The target is bacterial D,D-heptose 1,7-bisphosphate phosphatase.

Target sequence: MKRPVVFLDRDGTINEEVGYLNHLSRFRLLPRAAEGIRLLKEAGFAVVVITNQSGIARGFFPKTLVEEVHALMQELLAREGATLDGIYYCPHHPDEGCYCRKPRPGLVERAAQELGLDLCRAYVVGDRFTDLQLAKNINAKGVLVLTGYGRGEHLYYLPRLGLKPDLVAEDLFEAAQKIISHENLNR

Starting minibinder sequence: QTIEDKVDDDLEEYGVELDEDTIKNIIYKTRQKEVEKAGRELTIDEEFKLFGKVRDVFYEVLAEELDQ

Predicted structure:
């Protein structure tokens, strides 16, 4: 049967948000991010990264850098006993009208097909309004982390959009705890 | 420069326009506050963290623009 899933944003959720991450030395895991991923995996969730990387199309860094960052991310997570089921990214400029840039569902749909995911039991975790819009677009639960952009989004922007997350958490670890509790109560 | 580029791109996503000189001035003032705190030029690590401080200032500007 298909697995329940948590879709994670990368920057500001798993790793420090530094703007355009254009060098490997700028990649640093956020505190407790690996522990949060491990907790979700232990609870039976597939954990899949969905990230917009328009810096490729904008010419700020090559696609090969993004792939190197993802290899480093997996290595650092594995040192703390955390693994990912998949990593998907959109390389396009927003103006290209692609189907894969969040909040459009293209990468989620591809991941669900390739990995056998149950989108009826899905959560999207991120630090920005686009992650909450993605959750709505795929009829999943939206989880806002207050790392990265999240605190500013929560205080200043989400209310103006009328966009309310289903869960709010200080970081990915707390998000994992709340997701697991939420899923248990709704089973 | 990458900070300025990221701020430009973020503002576009919010549907807010600020002129280029306003953006540069905010980044400059934010950097100068950090330099004054340090009493020296910023280290590479301090430069990496500058984006977060600039972003926080821009949320206040964003709030004002959306209220108009």
């Amino acid at each position: 049967m298909k697995r329940p899933v948590v879709f994670l944003d990368r920057d500001g959720t798993i790793n420090e948000e530094v703007g355009y991450l254009n060098h490997l030395s700028r990649f640093r895991l956020l505190p407790r991010a690996a522990e949060g991923i491990r907790l979700l995996k232990e609870a039976g969730f597939a954990v899949v990264v969905i990230t917009n990387q328009s810096g490729i199309a904008r010419g700020f860094f090559p696609k090969t850098l993004v792939e190197e960052v993802h290899a480093l991310m997996q290595e650092l997570l594995a040192r703390e006993g955390a693994t990912l089921d998949g990593i998907y990214y959109c390389p396009h400029h927003p103006d290209e009208g692609c189907y894969c840039r969040k909040p459009r569902p293209g990468l989620v749909e591809r991941a669900a097909q390739e990995l056998g995911l149950d989108l009826c039991r899905a959560y999207v975790v991120g630090d920005r309004f686009t992650d909450l819009q993605l959750a709505k677009n795929i009829n999943a639960k939206g989880v806002l982390v207050l790392t990265g952009y999240g605190r500013g989004e929560h205080l200043y922007y989400l209310p103006r959009l009328g966009l309310k997350p289903d869960l709010v958490a200080e970081d990915l670890f707390e998000a994992a705890q709340k997701i697991i509790s939420h899923e248990n109560l709704n089973r | 420069q990458t900070i300025e580029d990221k701020v430009d791109d973020d503002l576009e996503e919010y549907g807010v326009e600020l002129d280029e000189d306003t953006i540069k001035n905010i980044i400059y003032k934010t950097r100068q506050k950090e330099v004054e705190k340090a009493g020296r030029e910023l280290t590479i690590d301090e430069e990496f963290k500058l984006f977060g401080k600039v972003r926080d200032v821009f949320y206040e500007v964003l709030a004002e623009e959306l209220d108009q």

All structures and changes in binding described here are computed, and none has been checked by experiment.

## Mutant 1

In the starting binder, Asp5 touches target Phe60, Lys6 meets target Gly19, Tyr20 and Tyr149, Phe48 rests on target Arg26, and Thr30 has no steady partner. What happens on changing aspartate 5 to glutamate, lysine 6 to glutamate, threonine 30 to valine and phenylalanine 48 to isoleucine?

Prediction: The mutant is far less likely to bind, by the model, and has no reliable placement. Losing the lysine's hydrogen bond to target Tyr149 may contribute, but the mutations cannot be separated.

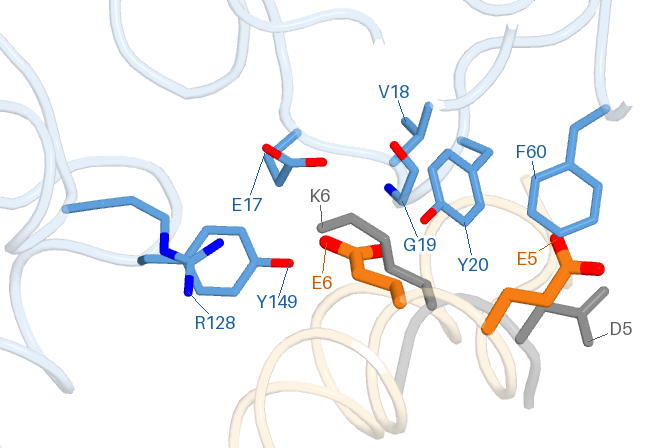
Lysine 6 to glutamate and aspartate 5 to glutamate, overlaid on the earlier pose near target Tyr20 and Phe60, with old side chains gray, new ones orange and target residues blue. Here and below, any dashes link polar atoms that lie close in one sampled model; a bond that most other predictions lack is treated as absent in the text.

## Mutant 2

Binder Asp45 forms a salt bridge with target Arg28. What comes of changing aspartate 45 to tryptophan?

Prediction: Expected affinity is about the same, so the starting design stays. The ring lies against target Glu16, Val18, Arg26 and Arg28, and this packing may offset the lost salt bridge.

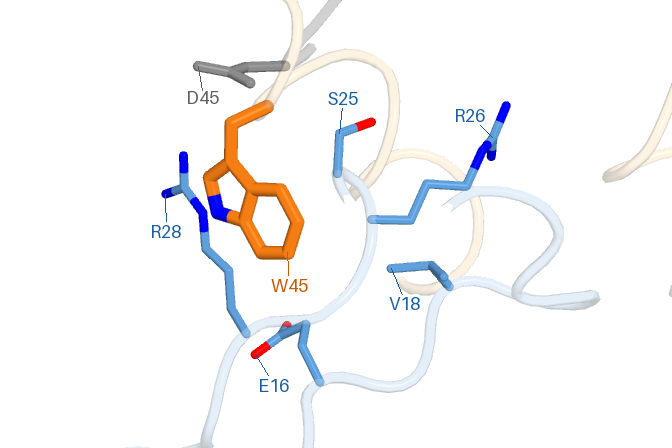
Aspartate 45 to tryptophan, beside target Glu16, Val18, Arg26 and Arg28.

## Mutant 3

Binder Tyr59 lies against target Tyr149, Gly152, Glu153 and Tyr156, hydrogen bonding to Glu153. How does tyrosine 59 to histidine fare, together with aspartate 5 to leucine beside target Phe60?

Prediction: The modelled interaction gets weaker. Leucine adds contact with target Tyr20, and histidine keeps the hydrogen bond but no longer packs against target Glu153. Binder Lys6 also loses its hydrogen bond to target Tyr149, and these losses may outweigh the gains.

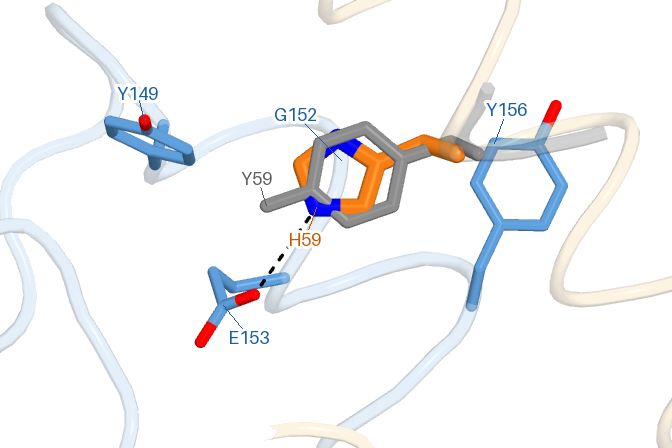
Tyrosine 59 to histidine, among target Tyr149, Gly152, Glu153 and Tyr156.

## Mutant 4

Binder Phe51 covers target Glu17, Val18, Gly19 and Tyr149. What does phenylalanine 51 to valine do?

Prediction: It is expected to reduce affinity sharply, and no dependable complex emerges. Valine is hydrophobic too, but probably too short to span this patch.

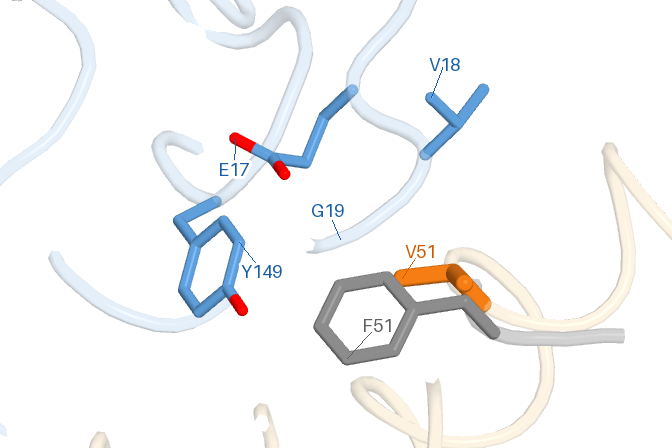
Phenylalanine 51 to valine, facing target Glu17, Val18, Gly19 and Tyr149.

## Mutant 5

One turn away on the binder's third helix, Phe48 rests on target Arg26. What about phenylalanine 48 to isoleucine alone?

Prediction: The modelled interaction gets stronger, making this the best design so far. Isoleucine touches target Glu16, Val18, Arg26 and Arg28, so its branched shape may fit better between the valine and the carbon stems of the charged residues. In the first mutant, the accompanying mutations hid this benefit.

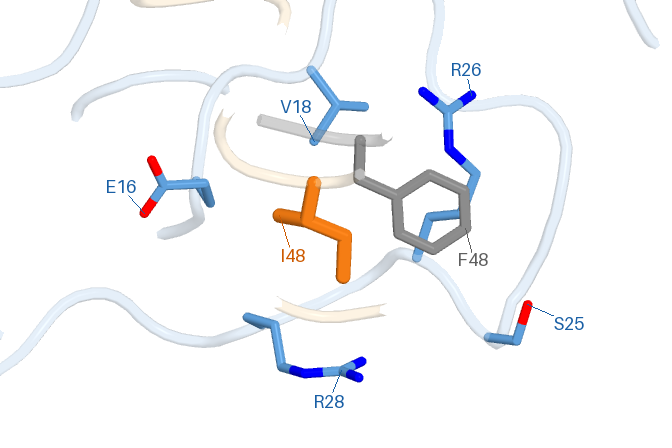
Phenylalanine 48 to isoleucine, near target Glu16, Val18, Arg26 and Arg28.

## Mutant 6

Binder Glu13 and Asp45 form salt bridges with target Arg128 and Arg28 respectively, while Ala63 touches target Tyr156 and Leu66 touches target Tyr157 and Arg160. What follows from glutamate 13 to aspartate, aspartate 45 to leucine, alanine 63 to aspartate and leucine 66 to valine?

Prediction: Computed binding is much weaker, with no settled arrangement. Shortening one acid and removing another may cost both salt bridges, though the other mutations could matter as much.

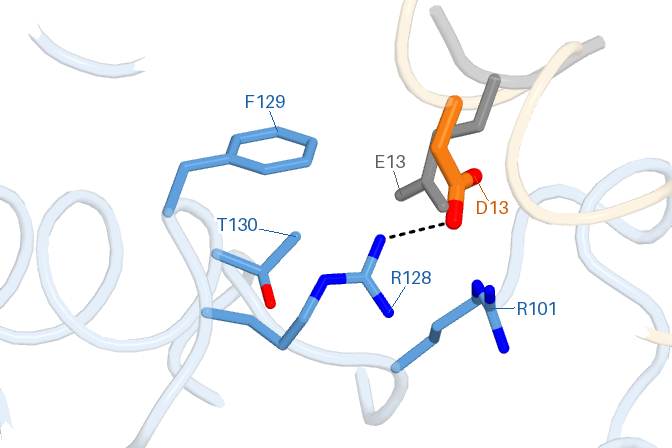
Glutamate 13 to aspartate, near target Arg101, Arg128 and Phe129.

## Mutant 7

Binder Arg55 hydrogen bonds to the backbone of target Gly148 and leans on target Tyr149. How does arginine 55 to asparagine compare?

Prediction: Modelled binding hardly changes, and arginine stays. Asparagine loses the hydrogen bond but still touches target Tyr149, suggesting that the bond adds little.

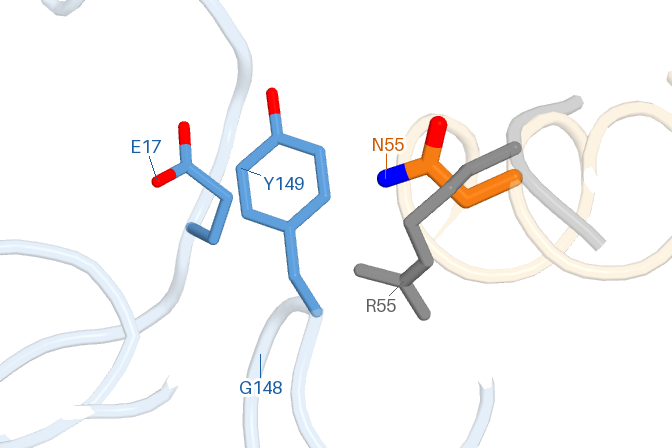
Arginine 55 to asparagine, beside target Gly148 and Tyr149.

## Mutant 8

Binder Thr2, on the first helix, only grazes target Tyr20, Asn22 and Arg26, and binder Thr43, in a loop, has no lasting contact. What is the effect of threonine 2 to leucine with threonine 43 to asparagine?

Prediction: The pair is expected to enhance affinity, and both are carried forward. Leucine settles against target Tyr20, Asn22 and Phe60, while asparagine finds no partner. Hydrophobic packing on the aromatic rings is the likelier cause, although neither mutation is tried alone.

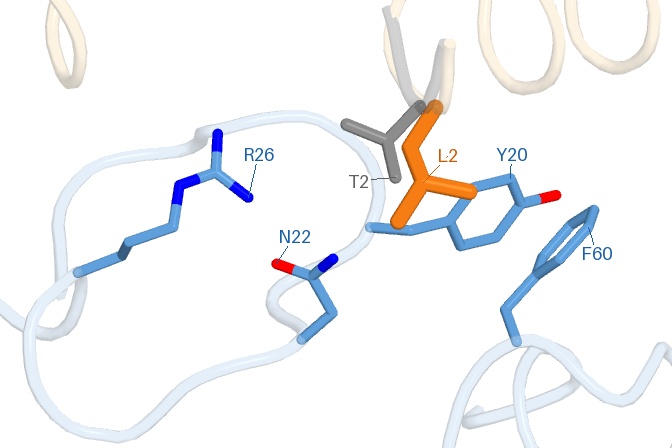
Threonine 2 to leucine, near target Tyr20, Asn22 and Phe60.

## Mutant 9

Binder Lys6 hydrogen bonds to target Tyr149, Glu13 pairs with target Arg128, and Ala63 and Leu66 cover target Tyr156, Tyr157 and Arg160. What if we change lysine 6 to valine, glutamate 13 to tyrosine, alanine 63 to isoleucine and leucine 66 to isoleucine?

Prediction: By the model, binding becomes far less likely, and the binder's position is uncertain. Added hydrophobicity perhaps cannot replace the polar pairings.

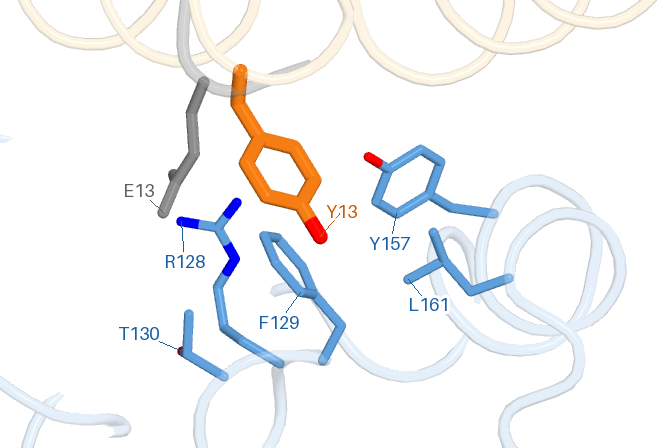
Glutamate 13 to tyrosine, overlaid on the earlier pose near target Arg128 and Phe129.

## Mutant 10

Neither Gln1 nor Glu20 of the binder steadily touches the target. Do glutamine 1 to asparagine and glutamate 20 to aspartate matter?

Prediction: Expected affinity stays level, and neither is kept. Both preserve their chemistry outside the interface, which probably explains it.

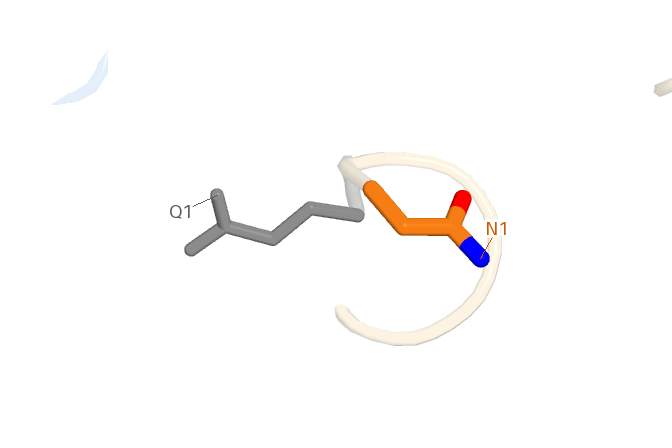
Glutamine 1 to asparagine, with no target residue close enough to show.

## Mutant 11

Binder Asp10 forms a salt bridge with target Arg128 and a hydrogen bond with target Tyr149. Binder Tyr14 hydrogen bonds to target Arg128 and Glu153. What do aspartate 10 to glutamate and tyrosine 14 to phenylalanine bring?

Prediction: The modelled interaction gets far weaker, without a trustworthy binding geometry. A longer acid and a missing hydroxyl look conservative, but this polar network may depend on exact distances.

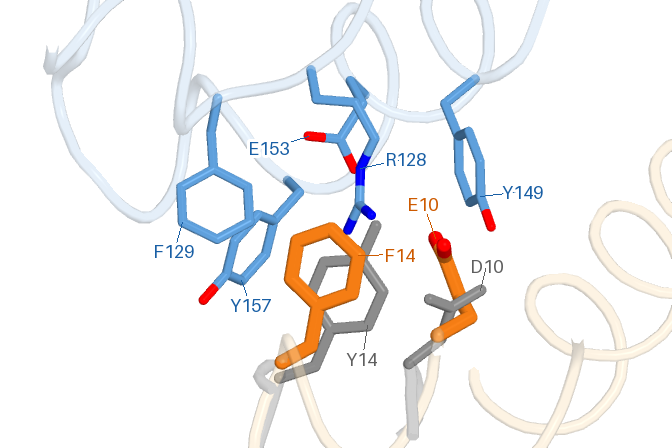
Tyrosine 14 to phenylalanine and aspartate 10 to glutamate, overlaid on the earlier pose near target Arg128, Tyr149 and Glu153.

## Mutant 12

Binder Glu65 sits on the third helix without a regular target partner. What happens with glutamate 65 to alanine?

Prediction: The mutant is about as likely to bind, by the model, and is set aside. Alanine makes no steady contact either, so the position probably contributes little.

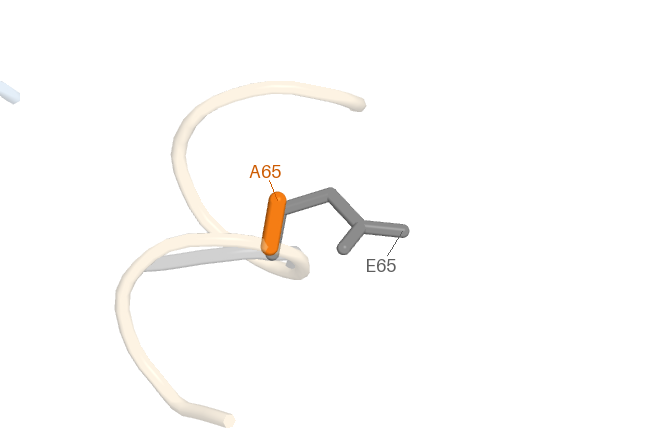
Glutamate 65 to alanine, with no target residue nearby.

## Mutant 13

Binder Glu13 pairs with target Arg128, while binder Phe51, Arg55 and Tyr59 all touch target Tyr149. Where do glutamate 13 to valine, phenylalanine 51 to leucine, arginine 55 to tyrosine and tyrosine 59 to valine lead?

Prediction: They are expected to reduce affinity greatly, leaving no convincing complex. Removing a salt bridge while reshaping the packing around target Tyr149 may be too disruptive.

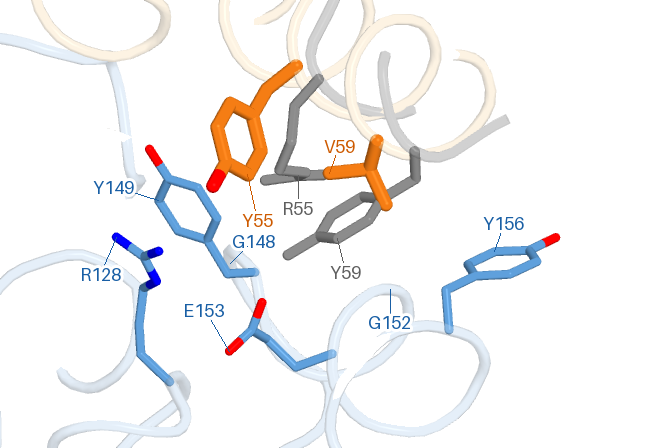
Tyrosine 59 to valine and arginine 55 to tyrosine, overlaid on the earlier pose near target Tyr149, Glu153 and Tyr156.

## Mutant 14

Binder Asp8 and Val35 lack steady contacts, Asp45 pairs with target Arg28, and Leu66 touches target Tyr157 and Arg160. What results from aspartate 8 to arginine, valine 35 to glutamate, aspartate 45 to glutamate and leucine 66 to tryptophan?

Prediction: This mutant is more likely to bind, by the model, and becomes the best design so far. Binder Glu45 preserves the salt bridge, while Trp66 keeps leucine's contacts and also reaches target Tyr156. The broad ring plausibly suits this aromatic surface, but the other mutations may share the credit.

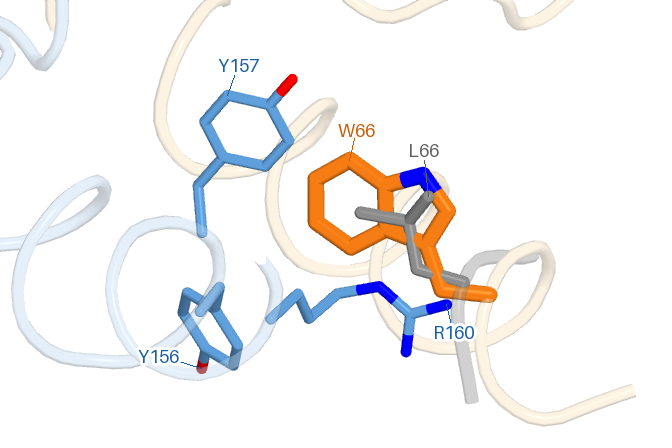
Leucine 66 to tryptophan, against target Tyr156, Tyr157 and Arg160.

## Mutant 15

Binder Ile44 brushes target Ser25 and Arg28, and Trp66 spans target Tyr156, Tyr157 and Arg160. What about isoleucine 44 to glycine with tryptophan 66 to leucine?

Prediction: Modelled binding weakens. Leucine loses target Tyr156 and a backbone hydrogen bond to target Arg160, and binder Ile48 slips off target Val18. This fits a useful role for tryptophan, though glycine may also loosen the helix.

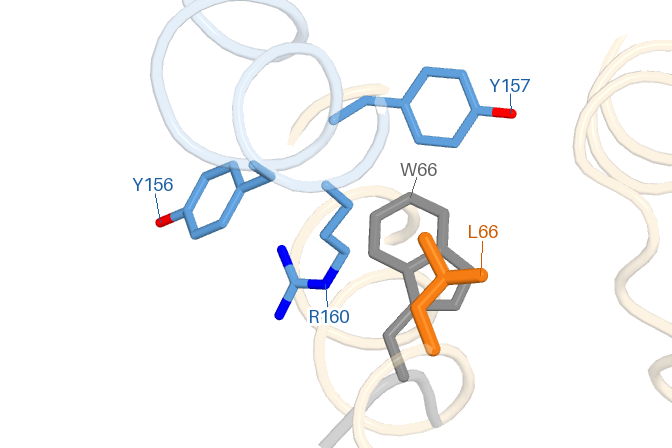
Tryptophan 66 to leucine, beside target Tyr156, Tyr157 and Arg160.

## Mutant 16

Binder Leu2 and Lys6 touch target Tyr20, while Asp10 and Tyr14 engage target Arg128. How do leucine 2 to valine, lysine 6 to isoleucine, aspartate 10 to asparagine and tyrosine 14 to leucine fare?

Prediction: Expected affinity falls steeply, and the binder cannot be placed with confidence. The first helix probably loses much of its polar network.

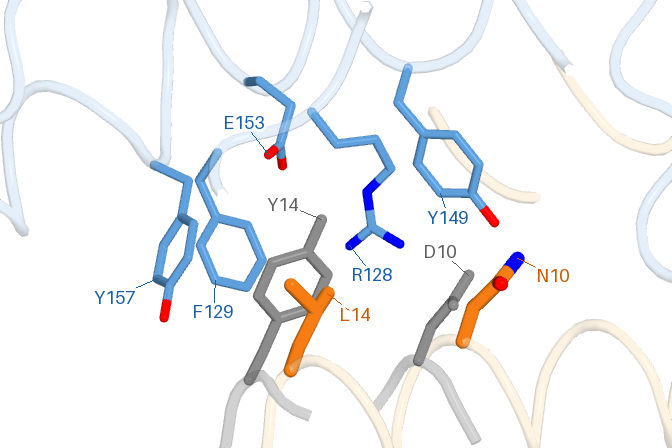
Tyrosine 14 to leucine and aspartate 10 to asparagine, overlaid on the earlier pose near target Arg128, Phe129 and Tyr149.

## Mutant 17

Binder Phe51 covers target Glu17 through Gly19 and Tyr149, and Trp66 lies on target Tyr156, Tyr157 and Arg160. What do phenylalanine 51 to tyrosine and tryptophan 66 to aspartate do?

Prediction: The computed interaction is much weaker, with no clear bound arrangement. The added hydroxyl may crowd the target loop, or the small acid may leave the target tyrosines uncovered.

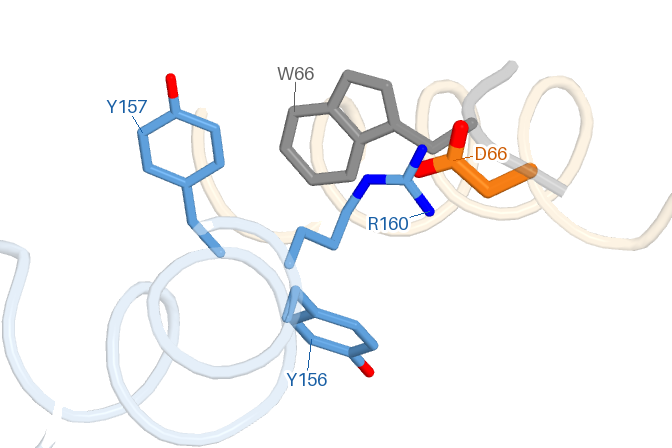
Tryptophan 66 to aspartate, overlaid on the earlier pose near target Tyr156, Tyr157 and Arg160.

## Mutant 18

The binder's Glu17 and Val57 make no persistent target contact. What follows from glutamate 17 to aspartate and valine 57 to alanine?

Prediction: Modelled affinity is essentially unchanged, and neither is adopted. Binder Tyr59 loses its contacts with target Tyr149, so contacts alone do not explain the even result.

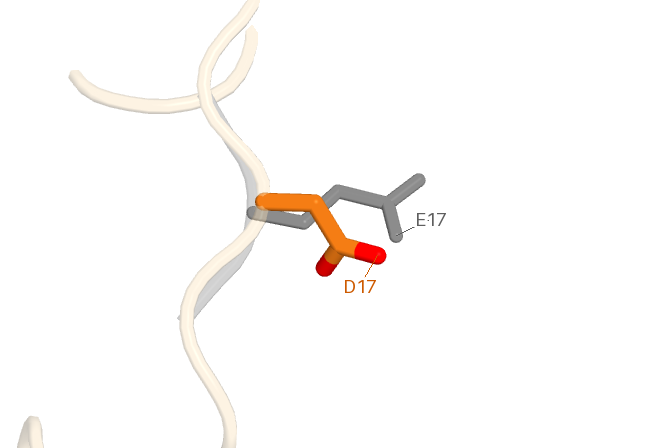
Glutamate 17 to aspartate, with no target residue in range.

## What the predictions favor

The best design overall is mutant 14, predicted to bind far better than the start. It carries Leu2, Arg8, Glu35, Asn43, Glu45, Ile48 and Trp66.

Final sequence: QLIEDKVRDDLEEYGVELDEDTIKNIIYKTRQKEEEKAGRELNIEEEIKLFGKVRDVFYEVLAEEWDQ

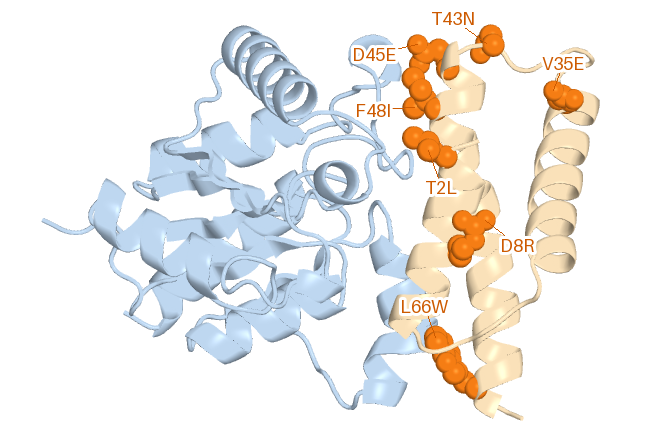
The final complex, with the target pale blue, the binder pale orange and side chains that differ from the start as orange spheres.

On the binder's first helix, the predictions favor a hydrophobic Leu2 against target Tyr20 and Phe60, followed by well-placed polar groups: Lys6, Asp10, Glu13 and Tyr14 around target Arg128, Tyr149 and Glu153. On the third helix, they favor branched Ile48 and aromatic Phe51, the preferences best supported by single mutations, along with large rings at binder positions 59 and 66 against the target's tyrosines. Binder position 45 accepts an acid or tryptophan, and position 55 tolerates asparagine.

The predictions argue against shrinking binder Phe51 and, from combined mutations only, against disturbing the first helix's polar network or putting smaller side chains at binder positions 59 and 66.